# Fitting an antibody to a pRiA4b ORF-3 family protein, mutation by mutation

The target is a plasmid pRiA4b ORF-3 family protein from Clostridium estertheticum, or possibly one domain of it. The binder is an antibody Fv: one heavy-chain and one light-chain variable domain, which meet the target through their CDR loops.

Target sequence: MRFALLCCKVSLRKGTWSKIQLSAHETLHDLHILIQQAFEFDDDHMYPLFMDGKPWSKNEFKCPIDYEGPCSDEVEIGELDLSEKQNSLYIFDYGDRWQFNIEVFEMKNEGND

Starting design, heavy chain then light chain: VH: EVQLVESGGGLVQPGGSLRLSCAASGFTSSSGEMHWVRQAPGKGLEWLGEIDSYNGLTDYADSVKGRFTISADTSKNTAYLQMNSLRAEDTAVYYCARDDHQNPDHGFYYWGQGTLVTVSS VL: DIQMTQSPSSLSASVGDRVTITCRASQDIFYDLAWYQQKPGKAPKLLIYSGDSLQSGVPSRFSGSGSGTDFTLTISSLQPEDFATYYCQQDEVYPITFGQGTKVEIK

Modelled complex:
């Protein structure tokens, strides 16, 4: 599926969420930054993203300083095979393990809603 | 074969207490949320609260907050609903329900058969 | 609290009819809507989750659509076993809430 914009609901728990929009050319690291900003975190810990929504699964992208696997700054959102209603998991801080569910609720074509 | 079985329902006087149990079997994962839902005779469904089996956190509907307490014993795969200060309007069939343990936000796939609680003087 | 309003409250239809039930949320719930079927004396049964996703083992004549605030459950060809009450449910915001129900009677 091809799209220009990805629209996500990022949530910590029911009723605690933010809508985040990013372009297909932005990276998973850009998504991390947007989540940090939306929830007022200081971006002072490492984080993995699990695109299958399962914690600690093999379908993992790591923060850029890890260098030991697929890194979040080396993959554009448009390169992922994302679909509407897909859930992904973002864990911030390996110790405190802040868990954010990322649900794709809309994918927009260029110049279209 | 996943099963949820409620027990502990019965007749109780107003102001009384009752504890319901929801025994789970056939689940292979401890993750997920256990919910309590009731249905008064001839009425719709009312969510009462939940417990997250991973972290023990609970949430309650305002209608029962402060009177009902949800707990779990993971070693027995059992959730509990402690009901205190019961009122006539608490008369209902009480269900426990659980989401799919691998997809916890996909609605309540598993339901028990329900247990009747009657609050009458 | 999010109010879930179903329409109609009840309906009668013949076997083979297309039946449509609507559910309106009082605020945006994205796709966090489920549909349940409940027969007399039985626990509810999950039909649809996430607005339009058909639960495994549910007949394909059932379908869901919508997002945001307006959702629809459709039975494309009503069967005798579809006599039941249908409920929508949101789980986007605590407290989790159900619609008031739609009773479907078969003529």
């Amino acid at each position: 599926m091809r799209f220009a914009l990805l629209c996500c609901k990022v949530s910590l728990r029911k009723g605690t969420w933010s809508k985040i929009q990013l372009s297909a050319h932005e990276t998973l690291h850009d998504l991390h930054i947007l989540i940090q900003q939306a929830f007022e975190f200081d971006d002072d810990h490492m984080y993995p993203l699990f695109m299958d929504g399962k914690p600690w699964s093999k379908n993992e992208f790591k923060c850029p300083i890890d260098y030991e696997g697929p890194c979040s700054d080396e993959v554009e959102i448009g390169e992922l095979d994302l679909s509407e209603k897909q859930n992904s998991l973002y864990i911030f801080d390996y110790g405190d393990r802040w868990q954010f569910n990322i649900e794709v609720f809309e994918m927009k074509n260029e110049g279209n809603d | 074969e996943v099963q949820l079985v409620e027990s502990g329902g019965g007749l109780v006087q107003p102001g009384g207490s009752l504890r319901l149990s929801c025994a789970a079997s056939g689940f292979t994962s401890s993750s997920g949320e256990m919910h309590w839902v009731r249905q008064a005779p001839g009425k719709g469904l009312e969510w009462l609260g939940e417990i997250d089996s991973y972290n023990g956190l609970t949430d309650y509907a305002d209608s029962v907050k402060g009177r009902f307490t949800i707990s779990a014993d993971t070693s027995k795969n059992t959730a509990y609903l402690q009901m205190n200060s019961l009122r006539a309007e608490d008369t209902a069939v009480y269900y426990c329900a659980r989401d799919d343990h691998q997809n916890p936000d996909h609605g309540f796939y598993y339901w028990g058969q329900g247990t009747l609680v009657t609050v009458s003087s | 609290d999010i109010q879930m309003t179903q329409s109609p409250s009840s309906l009668s239809a013949s076997v083979g009819d297309r039946v449509t039930i609507t559910c309106r949320a009082s605020q945006d719930i994205f796709y966090d809507l489920a549909w349940y079927q409940q027969k007399p004396g039985k626990a509810p049964k999950l039909l649809i989750y996430s607005g339009d996703s058909l639960q495994s083992g549910v007949p394909s004549r059932f379908s869901g659509s919508g997002s945001g605030t307006d959702f629809t459950l459709t039975i494309s060809s009503l069967q005798p076993e579809d006599f039941a009450t249908y409920y929508c449910q949101q789980d986007e915001v605590y407290p989790i809430t159900f619609g008031q129900g739609t009773k479907v009677e078969i003529k």

Residues are counted sequentially along each chain, so the numbers differ from the usual antibody schemes. The starting design has no dependable placement: the model cannot say with confidence which of its residues meet the target. Each round applies one or more mutations to the current lead, and only a predicted improvement replaces that lead.

Everything here, structures and binding outcomes alike, is computed from predicted interfaces; nothing has been measured in the lab.

## Round 1: light-chain Y31D + S53L + Y94R

These mutations touch three light-chain loops: Tyr31 in CDR-L1, Ser53 in CDR-L2 and Tyr94 in CDR-L3. In the triple variant, the predicted interaction with the target is weakened, so the starting design remains the current lead.

The chemistry shifts in three directions at once: an acid replaces an aromatic, a greasy side chain replaces a small polar one, and a positive charge replaces another aromatic. Neither version has a trustworthy placement, so there are no contacts to explain the result.

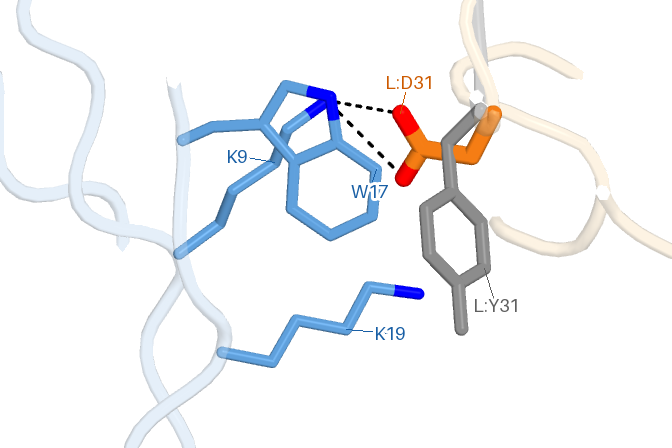
Light-chain Y31D, with the old side chain in gray, the new one in orange and target residues Lys9, Trp17 and Lys19 in blue; the old binder is laid onto the new pose. Only one of the repeated predictions is pictured each time, with dashes for its possible hydrogen bonds; the text follows the consensus of the predictions, so the two can differ.

## Round 2: light-chain S53D + E92D

When S53D (CDR-L2) and E92D (CDR-L3) are introduced into the current lead, predicted binding to the target improves. The pair is carried forward.

A usable placement now appears. Binder Asp53 forms a salt bridge with target Lys85, while binder Asp92 forms one with target Lys9 and a backbone-to-backbone hydrogen bond with target Gly15. Acids facing lysines are a natural match, which probably helps. Position 92 was already acidic, though, and the two mutations were not separated.

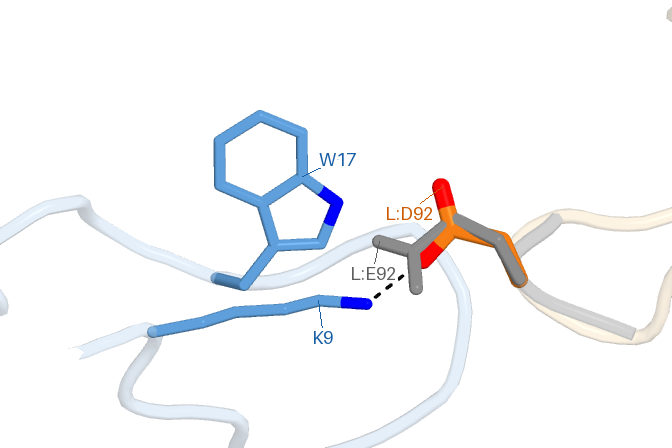
Light-chain E92D, shown with target residues Lys9 and Trp17.

## Round 3: light-chain D32Y

With D32Y in CDR-L1, the binder is predicted to underperform the current lead, which stays in place.

Asp32 has a mixed situation: it forms a salt bridge with target Lys9 but also sits close to target Glu103, a like charge. Tyrosine gives up the attraction and the repulsion together. The variant has no reliable placement, so the contacts cannot show which loss matters more in this version of the binder.

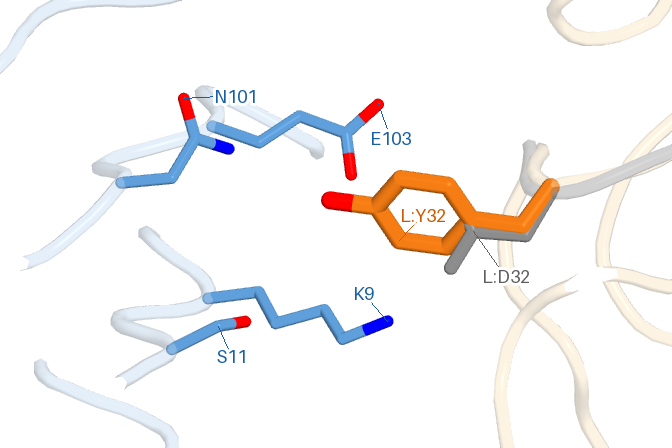
Light-chain D32Y, with the variant laid onto the earlier design's pose beside target residues Lys9, Ser11, Asn101 and Glu103.

## Round 4: light-chain F30E + S50E

In the F30E + S50E variant, the interaction with the target is predicted to be greatly weakened. The current lead is unchanged.

Phe30, in CDR-L1, rests against target Lys9, Trp17, Lys19 and Phe105. Ser50, in CDR-L2, uses its backbone to hydrogen-bond with target Lys85. Neither contact can be confirmed once the glutamates are in. A likely factor is that a charged side chain is a poor substitute for an aromatic one beside Trp17 and Phe105, but S50E may share the blame.

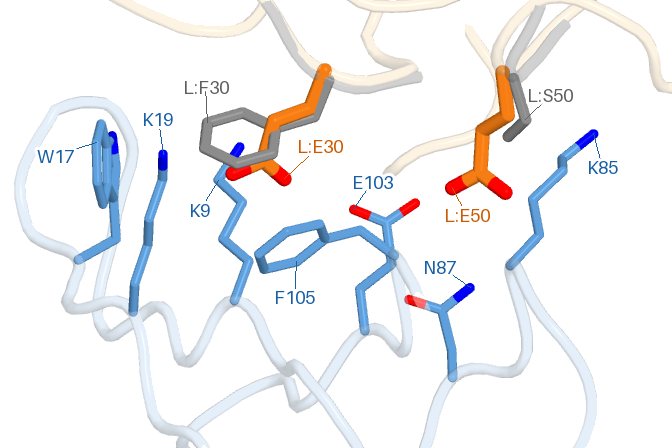
Light-chain F30E and S50E, with the variant laid onto the earlier design's pose near target residues Lys9, Trp17, Lys19, Lys85, Asn87, Glu103 and Phe105.

## Round 5: heavy-chain N103Y

When N103Y is introduced into CDR-H3 of the current lead, predicted binding is left essentially unchanged. The mutation is not carried forward.

Asn103 has no lasting contact with the target, and neither does Tyr103. The larger aromatic ring offers more surface, but in this pose it has nothing to press against, which fits the flat result.

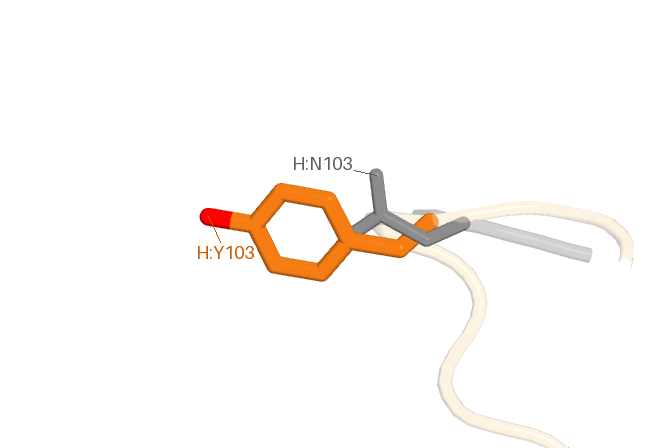
Heavy-chain N103Y, with no target residue close enough to be drawn.

## Round 6: light-chain F30I + I96L

With F30I in CDR-L1 and I96L in CDR-L3, the binder is expected to underperform the current lead, which is kept.

Before the change, Phe30 covers target Lys9, Trp17, Lys19 and Phe105, while Ile96 sits against target Lys14. Both replacements remain hydrophobic, so this is a change of shape and size rather than of character. The new placement is not trustworthy, and the contacts do not reveal which mutation is responsible.

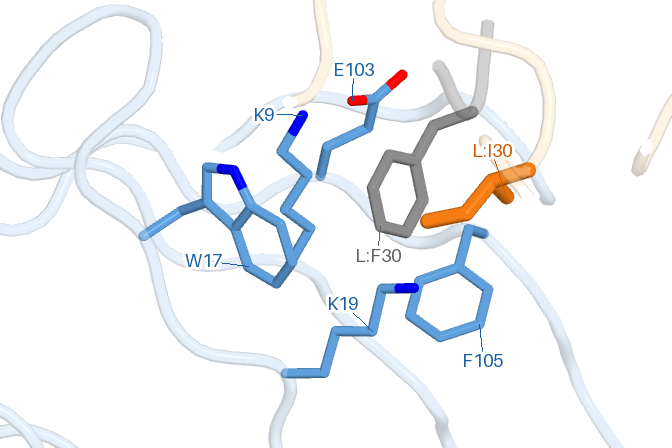
Light-chain F30I, shown with target residues Lys9, Trp17, Lys19, Glu103 and Phe105.

## Round 7: heavy-chain D105V + light-chain V93E + I96L

In this triple variant, the interaction with the target is predicted to be strengthened. All three mutations join the current lead.

The local changes are modest. In CDR-H3, Asp105 only grazes target Asn87, and Val105 loses even that. In CDR-L3, Val93 lies against target Gly15, whereas Glu93 makes light contact with Lys14, Gly15 and Trp17. Leu96 keeps the contact with Lys14 that Ile96 had. These contacts do not clearly account for the gain, and no single mutation can claim it.

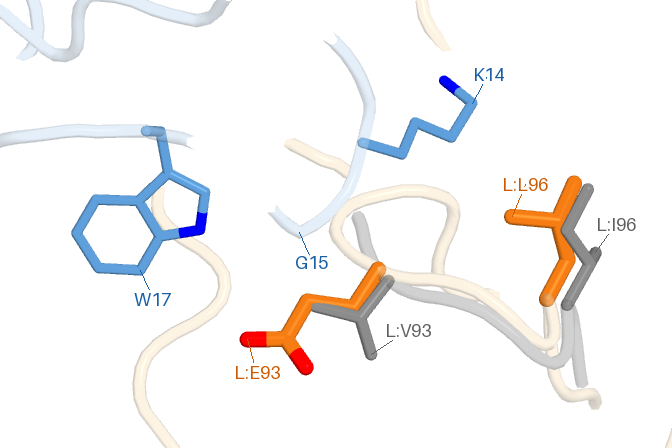
Light-chain V93E and I96L, shown with target residues Lys14, Gly15 and Trp17.

## Round 8: light-chain F30L + E93P + Y94L

When F30L, E93P and Y94L are introduced into the current lead, binding to the target is predicted to weaken severely. None is kept.

Phe30 again covers Lys9, Trp17, Lys19 and Phe105 on the target, Glu93 makes its light contacts, and Tyr94 lies against target Arg13 and Lys14. None of these can be placed confidently in the variant. Proline restricts the backbone, so E93P may disturb CDR-L3, but the three effects cannot be untangled.

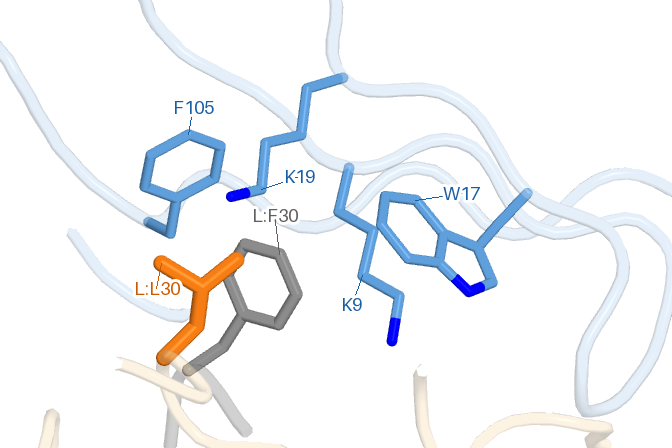
Light-chain F30L, shown with target residues Lys9, Trp17, Lys19 and Phe105.

## Round 9: light-chain D32Y

D32Y returns, now on a lead that carries the round 7 mutations. This time the binder is predicted to outperform the current lead, and it becomes the new one.

Asp32 had its salt bridge with target Lys9 and its uneasy closeness to target Glu103. Tyr32 touches both residues and hydrogen-bonds to Glu103. Heavy-chain His106 and light-chain Tyr31 also gain hydrogen bonds to Glu103, while Tyr31 gives up one to target Glu84. Replacing a like charge with a neutral, polar aromatic plausibly suits Glu103. Why the same mutation fell short in round 3 is not clear from the contacts.

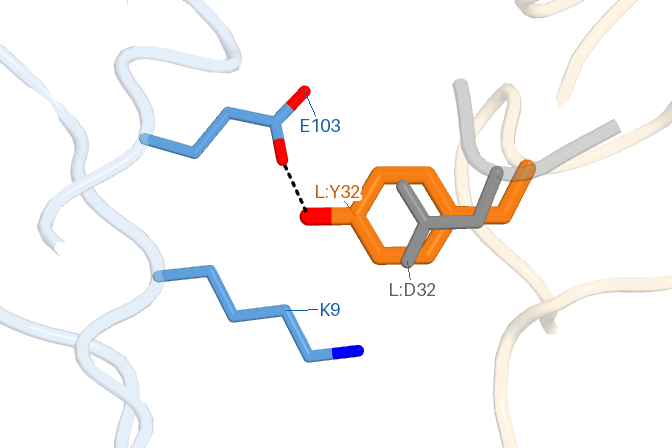
Light-chain D32Y, shown with target residues Lys9 and Glu103.

## Round 10: heavy-chain P104L + light-chain D92Q

In the P104L + D92Q variant, the interaction with the target is predicted to be far weaker. The current lead stands.

In CDR-H3, Pro104 rests against target Asn87, and Leu104 loses that contact. In CDR-L3, Asp92 has a salt bridge with target Lys9, which Gln92 replaces with a hydrogen bond. Glutamine is neutral, so it cannot restore the charge pairing; that may contribute, alongside the change at Pro104.

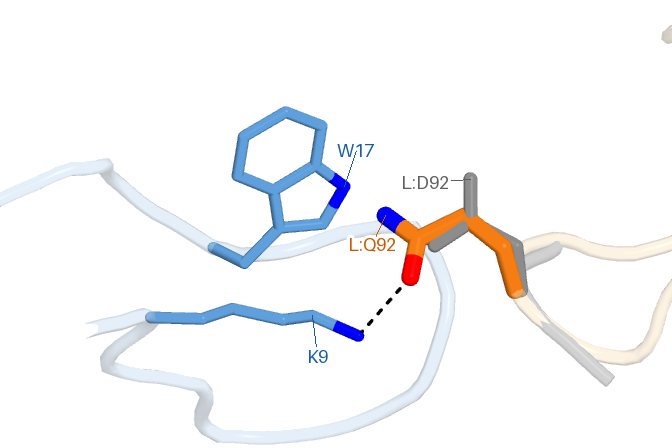
Light-chain D92Q, shown with target residues Lys9 and Trp17.

## Round 11: heavy-chain N103Y + light-chain Y94L

When N103Y and Y94L are introduced into the current lead, predicted binding to the target improves. Both are carried forward.

Tyr103, which found no partner in round 5, now lies against target Asn87, taking over from Pro104. Leu94 keeps Tyr94's contact with target Lys14 and adds Gly15. Elsewhere on the heavy chain, Glu33 hydrogen-bonds to the backbone of Lys14, His35 touches Lys14, and Glu50 forms a salt bridge with Arg13. Light-chain Phe30 loses Lys9 and Trp17. The wider heavy-chain engagement probably outweighs that loss, though neither mutation can be credited alone.

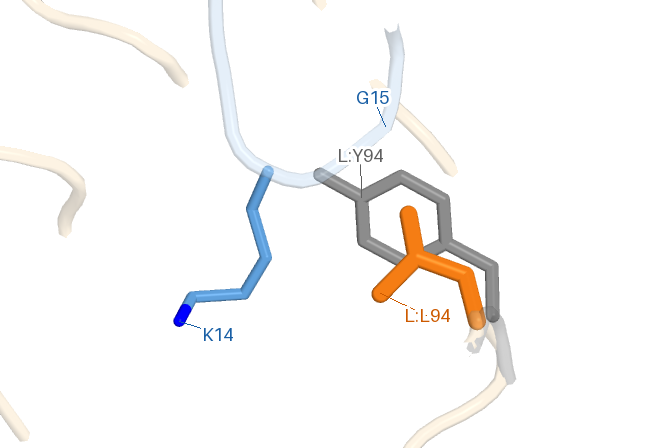
Light-chain Y94L, with the old binder laid onto the new pose beside target residues Lys14 and Gly15.

## Round 12: light-chain D92Q + E93F + L94H

With these three neighboring CDR-L3 mutations, the binder is predicted to underperform the current lead by a wide margin. The lead is retained.

Asp92 now forms salt bridges with target Lys9 and Lys19, plus a backbone hydrogen bond to Lys9. Glu93 lies against target Trp17, and Leu94 against Lys14 and Gly15. The variant has no dependable placement. Losing the negative charge at 92 is a reasonable suspect, as in round 10, but again it has company.

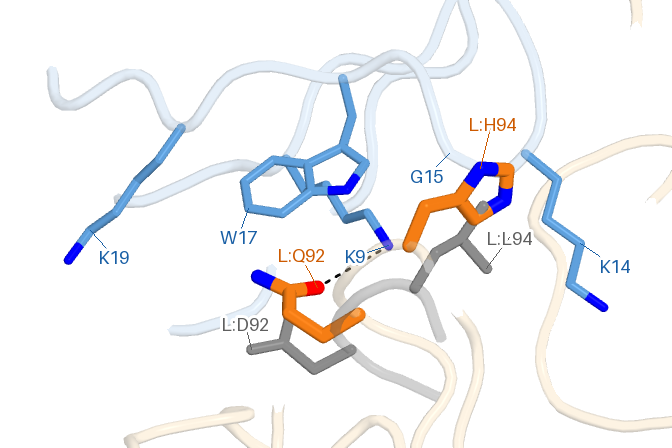
Light-chain D92Q and L94H, shown with target residues Lys9, Lys14, Gly15, Trp17 and Lys19.

## Round 13: heavy-chain N55Y + light-chain F30I

In the N55Y + F30I variant, the interaction with the target is predicted to be strengthened, and the pair enters the current lead.

In CDR-H2, Asn55 merely brushes target Arg13. Tyr55 reaches Leu12 and Trp98 and hydrogen-bonds to the backbone of Gln99. Neighboring Tyr54 gains a hydrogen bond to the backbone of Arg97. In CDR-L1, Ile30 keeps the one contact Phe30 still had, with target Phe105. Tyrosine's larger, aromatic surface likely helps at 55, but the pair was tested only together.

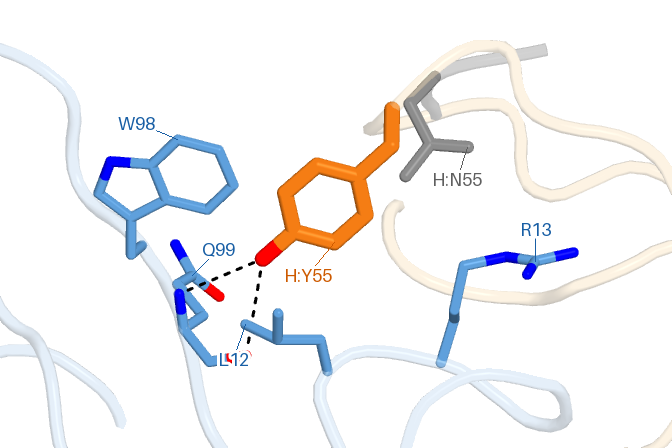
Heavy-chain N55Y, shown with target residues Leu12, Arg13, Trp98 and Gln99.

## Round 14: light-chain Y32D + L94F

When Y32D and L94F are introduced into the current lead, binding to the target is predicted to weaken. Neither is kept.

Asp32 regains the salt bridge with target Lys9 but is again close to Glu103, and Tyr32's hydrogen bond there is gone. Phe94 touches the same Lys14 and Gly15 as Leu94. Heavy-chain Glu33 also loses its hydrogen bond to the backbone of Lys14. Renewed repulsion at Glu103 is a plausible cause, with L94F not excluded.

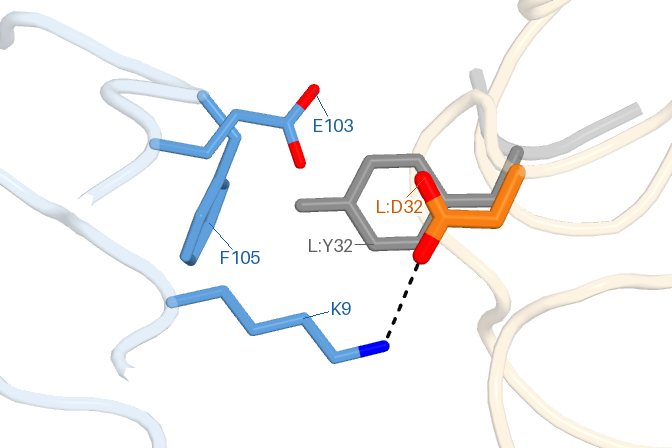
Light-chain Y32D, shown with target residues Lys9, Glu103 and Phe105.

## Round 15: heavy-chain V105R + light-chain Y32T

With V105R in CDR-H3 and Y32T in CDR-L1, the binder is predicted to fall far short of the current lead, which remains.

Val105 lightly contacts target Lys14, while Tyr32 touches Lys9 and Glu103 and hydrogen-bonds to the latter. The variant has no reliable placement. Arginine near Lys14 would put two positive charges together, and threonine lacks tyrosine's aromatic ring; either could hurt.

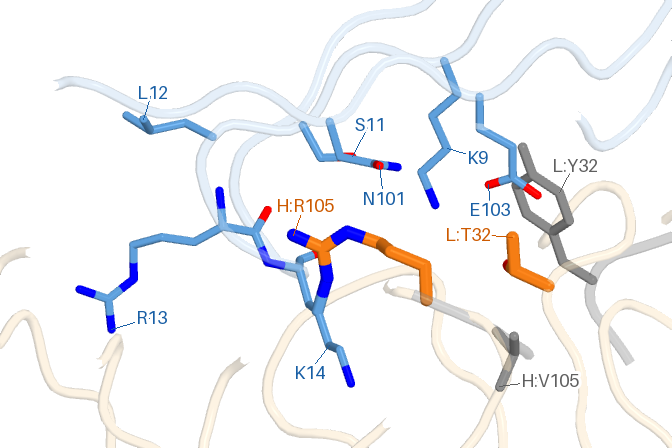
Light-chain Y32T and heavy-chain V105R, shown with target residues Lys9, Ser11, Leu12, Arg13, Lys14, Asn101 and Glu103.

## Round 16: heavy-chain Y55L + light-chain E93A

In the Y55L + E93A variant, the interaction with the target is predicted to be preserved, with no clear gain. The current lead stays as it is.

Leu55 still covers target Leu12 and picks up Arg13, but loses Trp98 and the hydrogen bond to the backbone of Gln99. Ala93 keeps only a faint contact with Trp17. Leucine's hydrophobic surface may compensate in part at 55; otherwise, the contacts do not explain why so little changes.

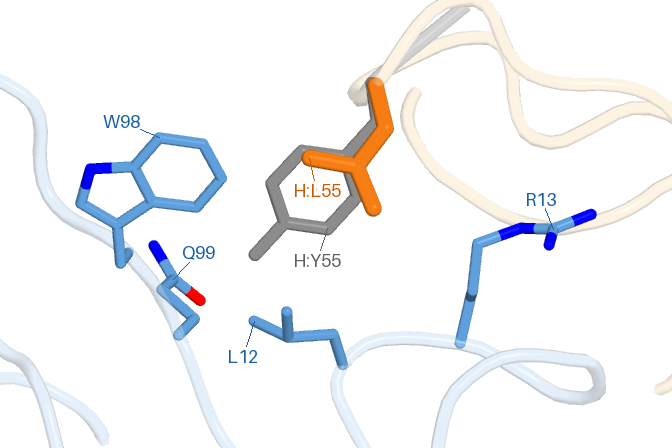
Heavy-chain Y55L, shown with target residues Leu12, Arg13, Trp98 and Gln99.

## Round 17: heavy-chain H106R + light-chain Y32D

When H106R and Y32D are introduced into the current lead, binding to the target is predicted to weaken greatly. Neither is adopted.

His106, in CDR-H3, touches target Glu103 and hydrogen-bonds to it. Arg106 loses both contacts and instead skims Lys14, a like charge. Asp32 returns to its place between Lys9 and Glu103. Heavy-chain Tyr103 also loses Asn87, and light-chain Asp92 loses its salt bridge with Lys19. The loss of neutral partners around Glu103 may be part of the cause, but the two mutations cannot be separated.

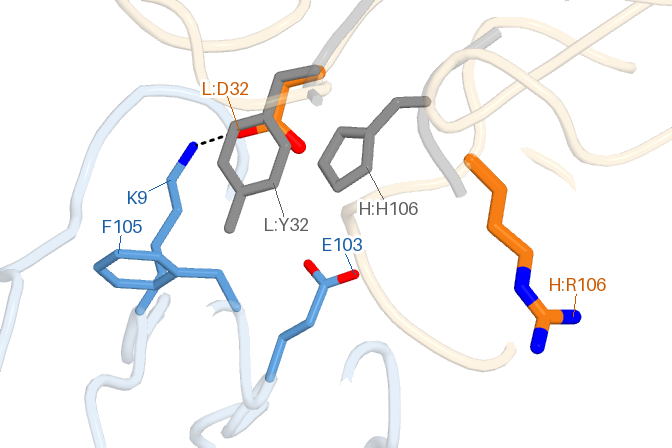
Light-chain Y32D and heavy-chain H106R, shown with target residues Lys9, Glu103 and Phe105.

## The final design

The lead from round 13 is the overall best, predicted to bind far better than the starting design and with a confidently modelled interface.

Final design, heavy chain then light chain: VH: EVQLVESGGGLVQPGGSLRLSCAASGFTSSSGEMHWVRQAPGKGLEWLGEIDSYYGLTDYADSVKGRFTISADTSKNTAYLQMNSLRAEDTAVYYCARDDHQYPVHGFYYWGQGTLVTVSS VL: DIQMTQSPSSLSASVGDRVTITCRASQDIIYYLAWYQQKPGKAPKLLIYSGDDLQSGVPSRFSGSGSGTDFTLTISSLQPEDFATYYCQQDDELPLTFGQGTKVEIK

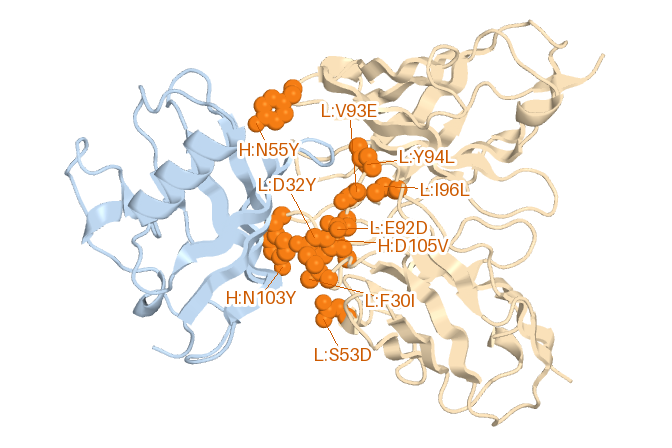
The whole final complex, with the target in pale blue, the binder in pale orange and the side chains that differ from the start as orange spheres.

## What this target wants from a binder

The predictions favor acids facing the target's many basic residues. Light-chain Asp92 pairs with Lys9 and Lys19, Asp52 and Asp53 with Lys85, and Asp91 with Lys14; heavy-chain Glu50 and Asp59 pair with Arg13. Keep the charge at 92: both variants with glutamine there fared far worse, though always alongside other mutations.

Glu103 is the exception, an acid that calls for neutral polar partners. Light-chain Tyr31 and Tyr32 and heavy-chain His106 fill that role. Tyr32 depends on context, since D32Y alone failed early and succeeded later, but both returns to aspartate came in weaker variants.

Along Leu12 and Trp98, heavy-chain position 55 suits a sizeable hydrophobic surface. Tyrosine adds a hydrogen bond to the backbone of Gln99, yet leucine appeared in a variant predicted to be about equal. Heavy-chain Tyr103 is useful only when the pose brings it to Asn87.

Light-chain position 30 sits by Phe105 and favors a hydrophobic residue. Isoleucine works in the final setting, although it was part of a weaker pair earlier. At 94, leucine fits against Lys14 and Gly15. Position 93 looks more forgiving, with glutamate and alanine both tolerated, but proline and phenylalanine appeared only in variants that did far worse.

The main thing to avoid is added positive charge near Lys14: arginine at heavy-chain 105 or 106 came with large predicted losses, even if its partner mutations may share the blame.